# Swapping side chains on a minibinder for an Actinophytocola protein

The target was a pyridoxamine 5'-phosphate oxidase family protein from Actinophytocola.

Target sequence: MDGVSPDLNPGLARLLEPWPEPDLDEQAFPFVTVDEAGFPHVMLLCTPELLPAGDALLVAIASTTARANLTRTGTATLIAADGEVAHYAKLRVLATEEHPGFACLTCEVVWHMRDSLGIPLRPMEFHATPAIAANERWAGTRAALVALRDRSVRP

Starting minibinder sequence: GRRRSVIQENRDLAEFLLKEAEKQGASPDDTVSAPVNLDDDDDDDALYLAEYSLKNGILKITPIR

In silico complex, binder last:
Amino acid sequence: MDGVSPDLNPGLARLLEPWPEPDLDEQAFPFVTVDEAGFPHVMLLCTPELLPAGDALLVAIASTTARANLTRTGTATLIAADGEVAHYAKLRVLATEEHPGFACLTCEVVWHMRDSLGIPLRPMEFHATPAIAANERWAGTRAALVALRDRSVRP
Amino acid sequence: GRRRSVIQENRDLAEFLLKEAEKQGASPDDTVSAPVNLDDDDDDDALYLAEYSLKNGILKITPIR
């Protein structure tokens, strides 16, 4: 649908739902923004930092470079591997909520591709340990995303 | 029901602020703000500052407490 934003792909949404299992390798999801020189800037996210909310994707990011790029362009791309499929989701930032040390983004999906490669993908991965989960403050950042998902505007 | 689209809520808030900016004669580089109540599971009457940038079209939401 060229003139209509796609919904958040259900397969992608399911891929983002699990909490990282302790001491297992978990997918690192590239989150790409564009810097002032026009080059991609890449940061890696884990599922605690990515929360589907209906058709929206909520994203928690700490990178000051990525946040500056988003303020300028309002756009990002998420890359995800699911078996033999690569998901490329182009996002537009609708809103930000600032927190000490990170921002929560409300994004709409403006373009999505399922690239079926016919061969199994091996993504970049985090080795998720309790120490890493604490250092990255995944519990706190996820809680902020959940609150944002569950909040509504009142007169 | 209860499942208002997050996208639609943000679009509605941005539209409200844009209408306020038009009433005030705001320029394209301006930011327009208003306090808003957001229904939070832990604090039903929490007050936030909503700022809409006419330059980039992005809302910024900050708690007022």

Nothing here was measured in a lab; all structures and binding effects were computational predictions.

## Round 1: N37M/D39E/Y48S

The predicted effect of N37M/D39E/Y48S was negative. In the starting design, which remained the baseline, the binder's second strand paired backbone to backbone with the target, N37 with target R154 and D39 with target S152. Binder Y48 only grazed target R151. The variant could not be placed reliably, so no single swap could be blamed.

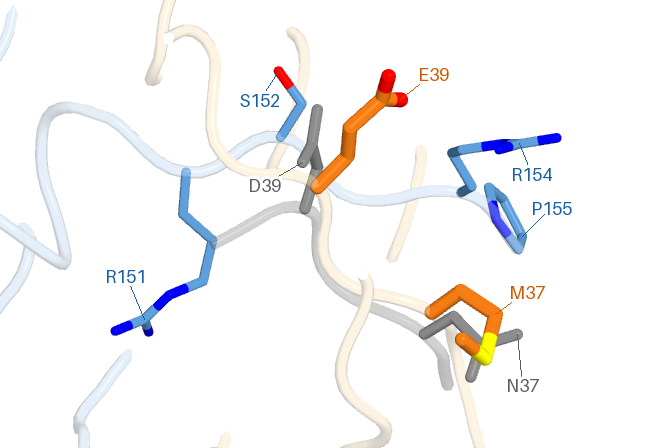
D39E and N37M, with old side chains in gray, new ones in orange and target R151, S152, R154 and P155 in blue. Here and below, any dashes link polar atoms that lie close in one sampled model; only those that persist from model to model count as bonds in the text.

## Round 2: L13Q/N37D/D39S

L13Q/N37D/D39S had a strongly negative predicted effect. It shifted a negative charge along the same binder strand and made L13, which had brushed target V153, polar. No dependable binding arrangement emerged. Although strands pair through their backbones, the side chains may have helped hold this one in position.

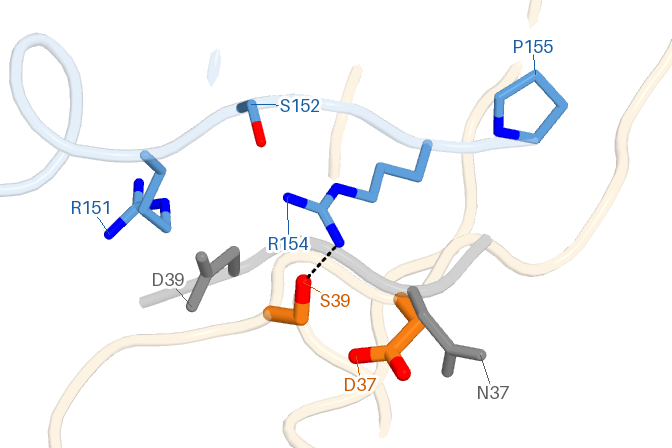
D39S and N37D beside target R151, S152, R154 and P155.

## Round 3: V6A/E9M/P63R

For V6A/E9M/P63R, the predicted effect was roughly neutral. Shrinking binder V6 loosened its packing on target A56, while M9 rested on target S152 as E9 had. Position 63 made no lasting contact either way. Binder I61 gained a backbone hydrogen bond with target E98, perhaps offsetting the lost packing. The swaps were not kept.

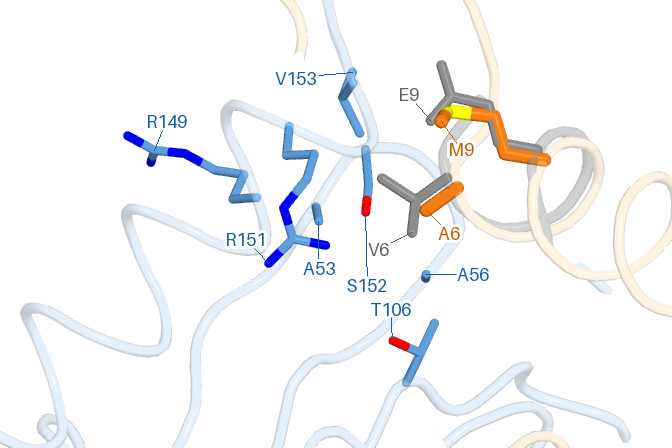
V6A and E9M near target A56, T106, S152 and V153.

## Round 4: E9A/D40E/D41H

E9A/D40E/D41H also came out about neutral in the prediction and was dropped. Binder positions 9 and 40 eased off target S152 and R151, while H41 settled against target D150. The binder lost its backbone bond with target R154 but gained one with target E98, suggesting a roughly even trade.

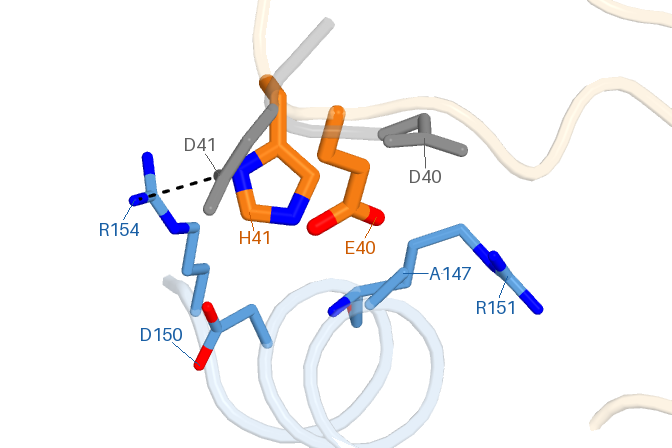
D41H and D40E with target D150, R151 and R154.

## Round 5: N10F/L59I/I61P

With N10F/L59I/I61P, the predicted effect was sharply negative. Binder N10 had leaned on target L94, while L59 and I61, in the fourth strand, had paired with the target backbone at L94 and T96. The variant had no convincing placement. Proline lacks a backbone NH and fits strands poorly, making I61P a plausible but unproven culprit.

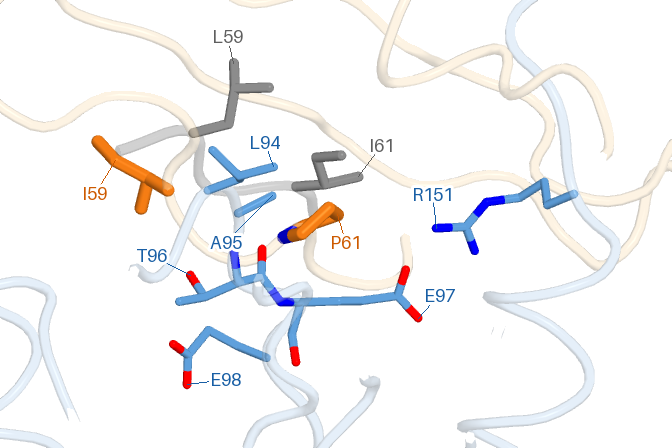
L59I and I61P, overlaid on the baseline's pose, along target L94 to E98.

## Round 6: I7A/L13M/L59K

I7A/L13M/L59K produced a large negative predicted effect. Binder I7, on the first helix, had nestled among target D55, A56, L94 and E108, and binder L59 had lain against target A95. Shortening one and charging the other may have undermined both patches, though there was no reliable complex to check.

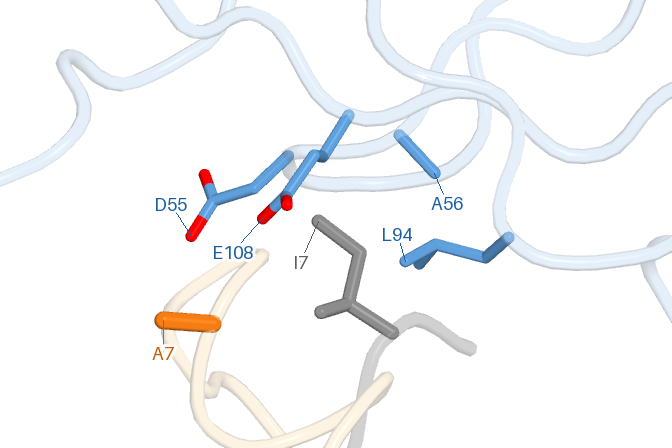
I7A, laid onto the baseline's pose, with target D55, A56, L94 and E108.

## Round 7: I7A/D39E/L59T

The predicted effect of I7A/D39E/L59T was also strongly negative. Alanine again removed bulk beside target L94, threonine brought a hydroxyl toward target A95, and glutamate lengthened the side chain that had packed on target R154. Lost nonpolar packing was a possible cause, but the binder's position was too uncertain to tell.

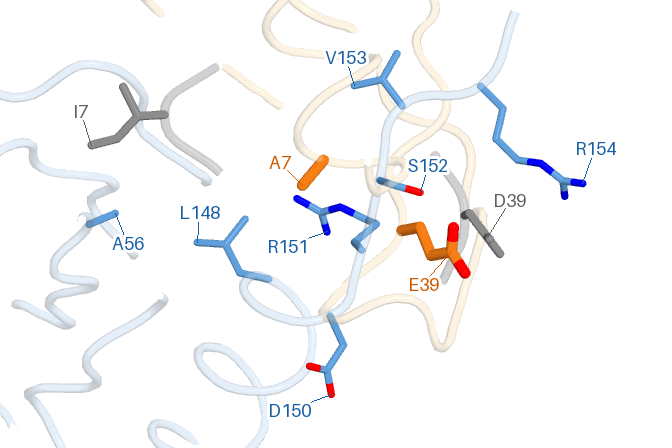
I7A and D39E, superimposed on the baseline's pose, near target A56, S152 and R154.

## Round 8: N37W/L38K/I61S

N37W/L38K/I61S was predicted to have a heavily negative effect. Binder L38 had packed against target R151 and V153, so a lysine there may have been repelled by the arginine. The other swaps altered residues paired with target R154 and T96. Without a trustworthy complex, their contributions stayed unclear.

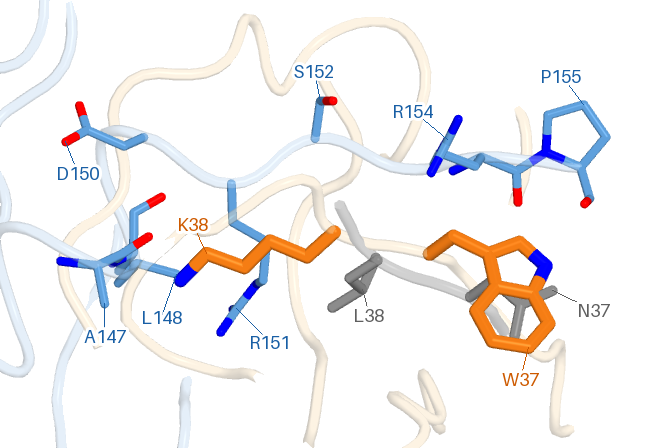
N37W and L38K, placed on the baseline's pose, beside target R151, S152 and R154.

## Round 9: N56S/I58W/L59S

A large negative predicted effect followed N56S/I58W/L59S. Binder N56 had hydrogen-bonded from a loop to the backbone of target T71, and binder I58 had skimmed target L70, G74 and V93 to T96. The variant found no clear fit. Tryptophan may have crowded that surface, while serine at 59 offered target A95 little to pack against.

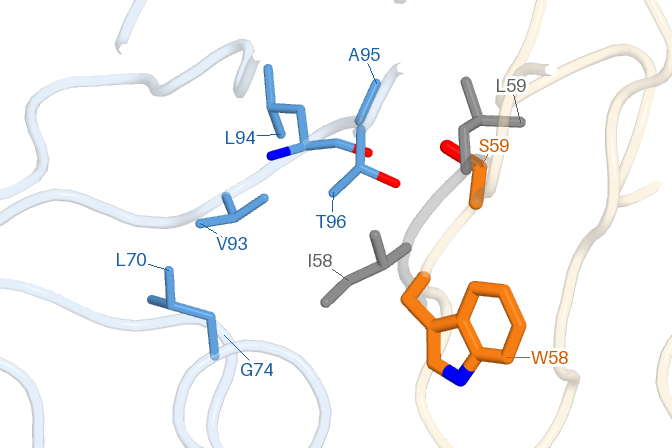
I58W and L59S, overlaid on the baseline's pose, with target L70, G74 and V93 to T96.

## Round 10: I7F/L38F/L59F

I7F/L38F/L59F gave a strongly negative predicted effect. These binder positions had packed on target L94, V153 and A95, respectively, among other neighbors. Phenylalanine kept them hydrophobic, yet no reliable placement resulted, suggesting that at least one site could not accommodate a rigid ring.

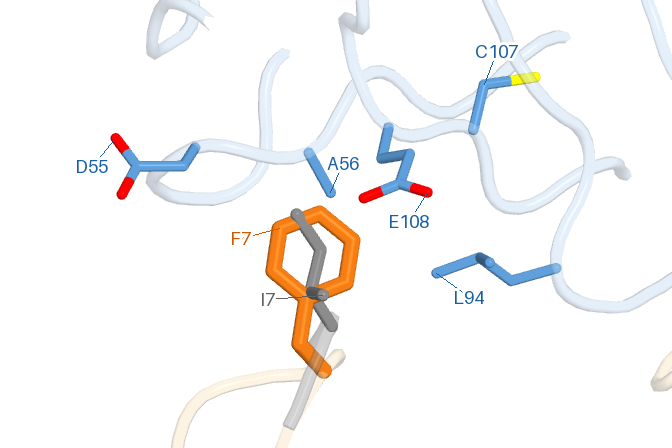
I7F among target D55, A56, L94 and E108.

## Round 11: N10Y/L38A/L59I

The predicted effect of N10Y/L38A/L59I was positive, and this variant became the baseline. Where binder N10 had packed only on target L94, Y10 also covered A95 and T106. Binder A38 kept target R151 but released V153, which binder V36 picked up. I59 preserved the leucine's strand pairing and packing, and binder V6 and I7 gained backbone hydrogen bonds to target D55.

The tyrosine's broader coverage was a plausible contributor, though it was not tested alone. The tolerance for L59I here also pointed toward the other swaps in round 5.

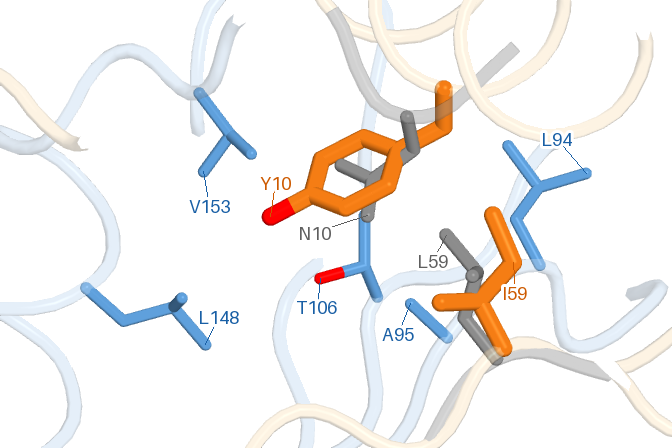
L59I and N10Y against target L94, A95, T106 and V153.

## Round 12: S5T/G57K/P63R

Adding S5T/G57K/P63R had a positive predicted effect, and all three swaps were carried forward. Binder T5 kept the serine's hydrogen bond to target D55 and added packing, presumably through its extra methyl group. K57 only brushed the target, and R63 made no steady contact.

Elsewhere, binder R2 engaged target S152 and the backbone of R151, and binder Y10 reached target V153, while binder V36 and D40 lost packing. The gain could have come from several of these shifts.

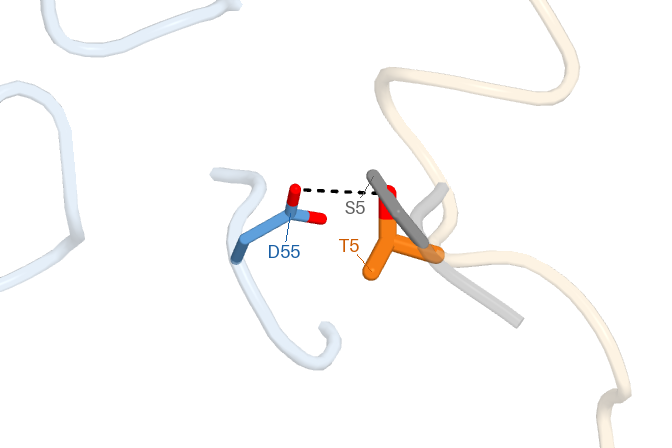
S5T next to target D55.

## Round 13: R2F/Y10R/I61V

R2F/Y10R/I61V was negative in its predicted effect, so the baseline stood. Binder R2 had hydrogen-bonded to the backbone of target R149 and R151, whereas F2 held no stable contact. R10 retained only target L94 from the tyrosine's patch. Those losses apparently outweighed gains that included a backbone bond between binder V61 and target E98.

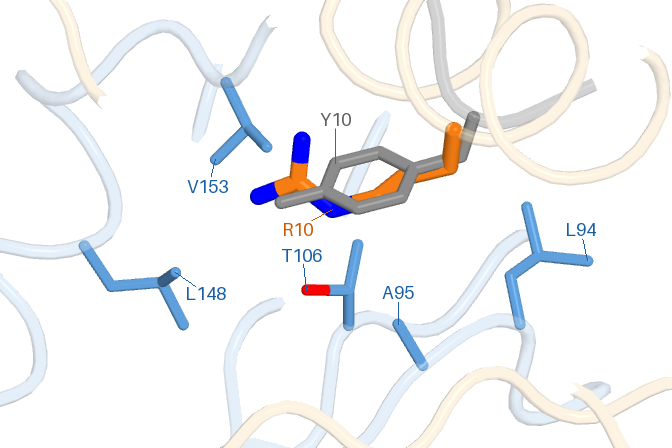
Y10R facing target L94, A95, T106 and V153.

## Round 14: I7T/D40G/L47E

For I7T/D40G/L47E, the predicted effect was positive, giving a new baseline. Binder T7 kept the isoleucine's contacts and added a hydrogen bond to target D55. Threonine branches like isoleucine, which may explain why it was accommodated when variants carrying alanine or phenylalanine fared poorly.

Binder G40 scarcely met target D150, and E47 made no lasting contact. However, binder D41 gained a salt bridge with target R151, perhaps helped by a more flexible loop, and binder L13 packed on target P155. The credit could not be assigned to one swap.

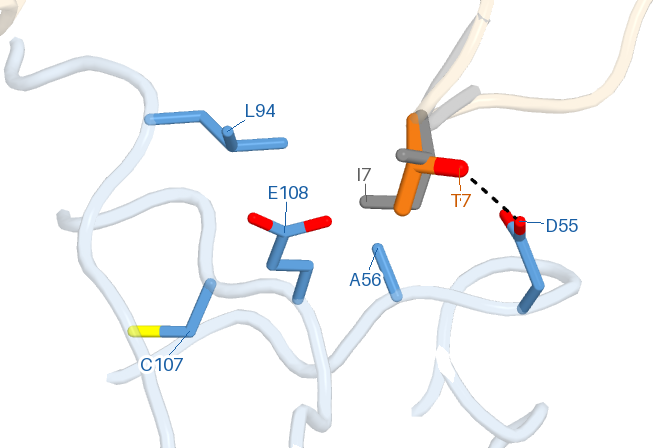
I7T surrounded by target D55, A56, L94 and E108.

## Round 15: T5Y/N37R/I61Q

T5Y/N37R/I61Q had a negative predicted effect and was set aside. Binder Y5 lost the threonine's hydrogen bond and packing with target D55. R37 and Q61 kept their backbone pairing, but R37 gave up the asparagine's packing on target R154 and its bond to the backbone of P155. Binder R4 replaced R2 at target R149 and R151 and bonded with D55, apparently without making up the difference.

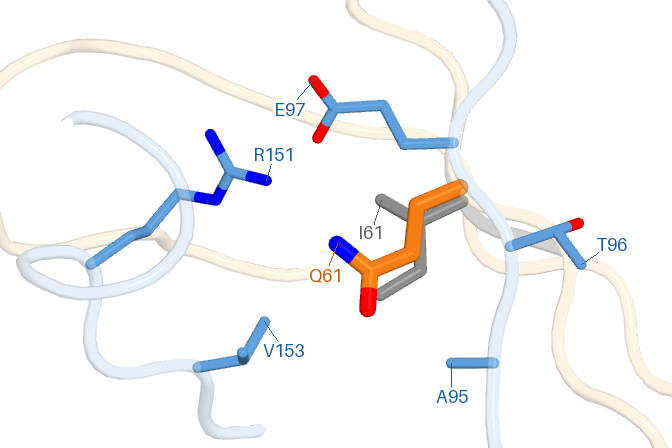
I61Q near target A95, T96 and E97.

## Round 16: R11V/L13Y/N56D

The predicted effect of R11V/L13Y/N56D was strongly negative. Valine could not reproduce the salt bridge between binder R11 and target E108, and tyrosine added bulk where binder L13 had met target P155. Aspartate lacked the amide donor that N56 had probably offered the backbone of target T71. With no dependable complex, any of these could have mattered.

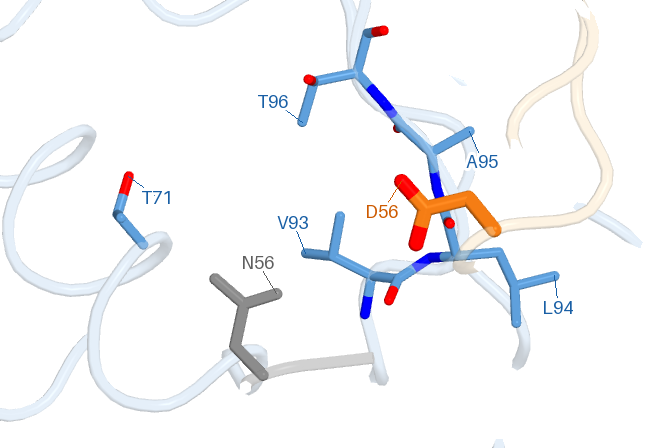
N56D, laid onto the baseline's pose, with target T71 and V93 to T96.

## The final design

The best design was the baseline from round 14, carrying S5T/I7T/N10Y/L38A/D40G/L47E/G57K/L59I/P63R. Relative to the start, the predicted effect was strongly positive, and the interface was modelled with confidence.

Final sequence: GRRRTVTQEYRDLAEFLLKEAEKQGASPDDTVSAPVNADGDDDDDAEYLAEYSLKNKIIKITRIR

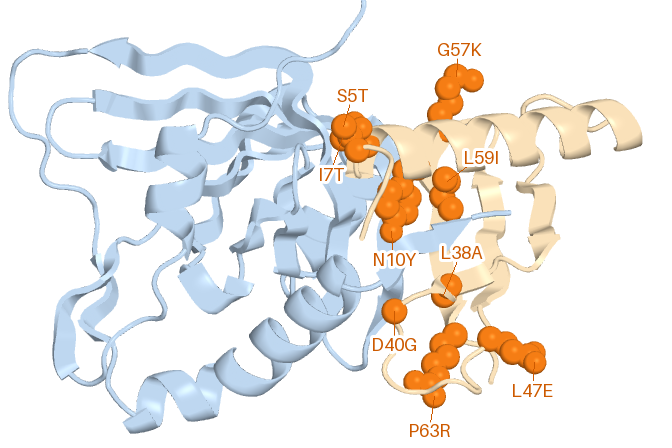
The whole final complex, with the target in pale blue, the binder in pale orange and side chains that differ from the start as orange spheres.

## What this target wants from a binder

The predictions favored pairing with two target strands: binder positions 37 and 39 with target R154 and S152, and binder positions 59 and 61 with target L94 and T96. Asparagine at 37 and aspartate at 39 suited the first, with D39 ending in a salt bridge to target R154. Leucine or isoleucine at 59 and isoleucine at 61 suited the second.

Around the binder's first helix, they favored small hydrogen-bonding threonines at 5 and 7 for target D55, tyrosine at 10 across target L94, A95, T106 and V153, and arginine at 11 for target E108. In the binder's loops, R2 and N56 bonded to the target backbone, while D41 met the charge of target R151.

The predictions disfavored variants with proline at 61, polar or aromatic residues at 59, alanine or phenylalanine at 7, lysine or phenylalanine at 38, or replacements for N37 and D39. Because swaps always came in groups, these were reasons for caution rather than verdicts on single residues.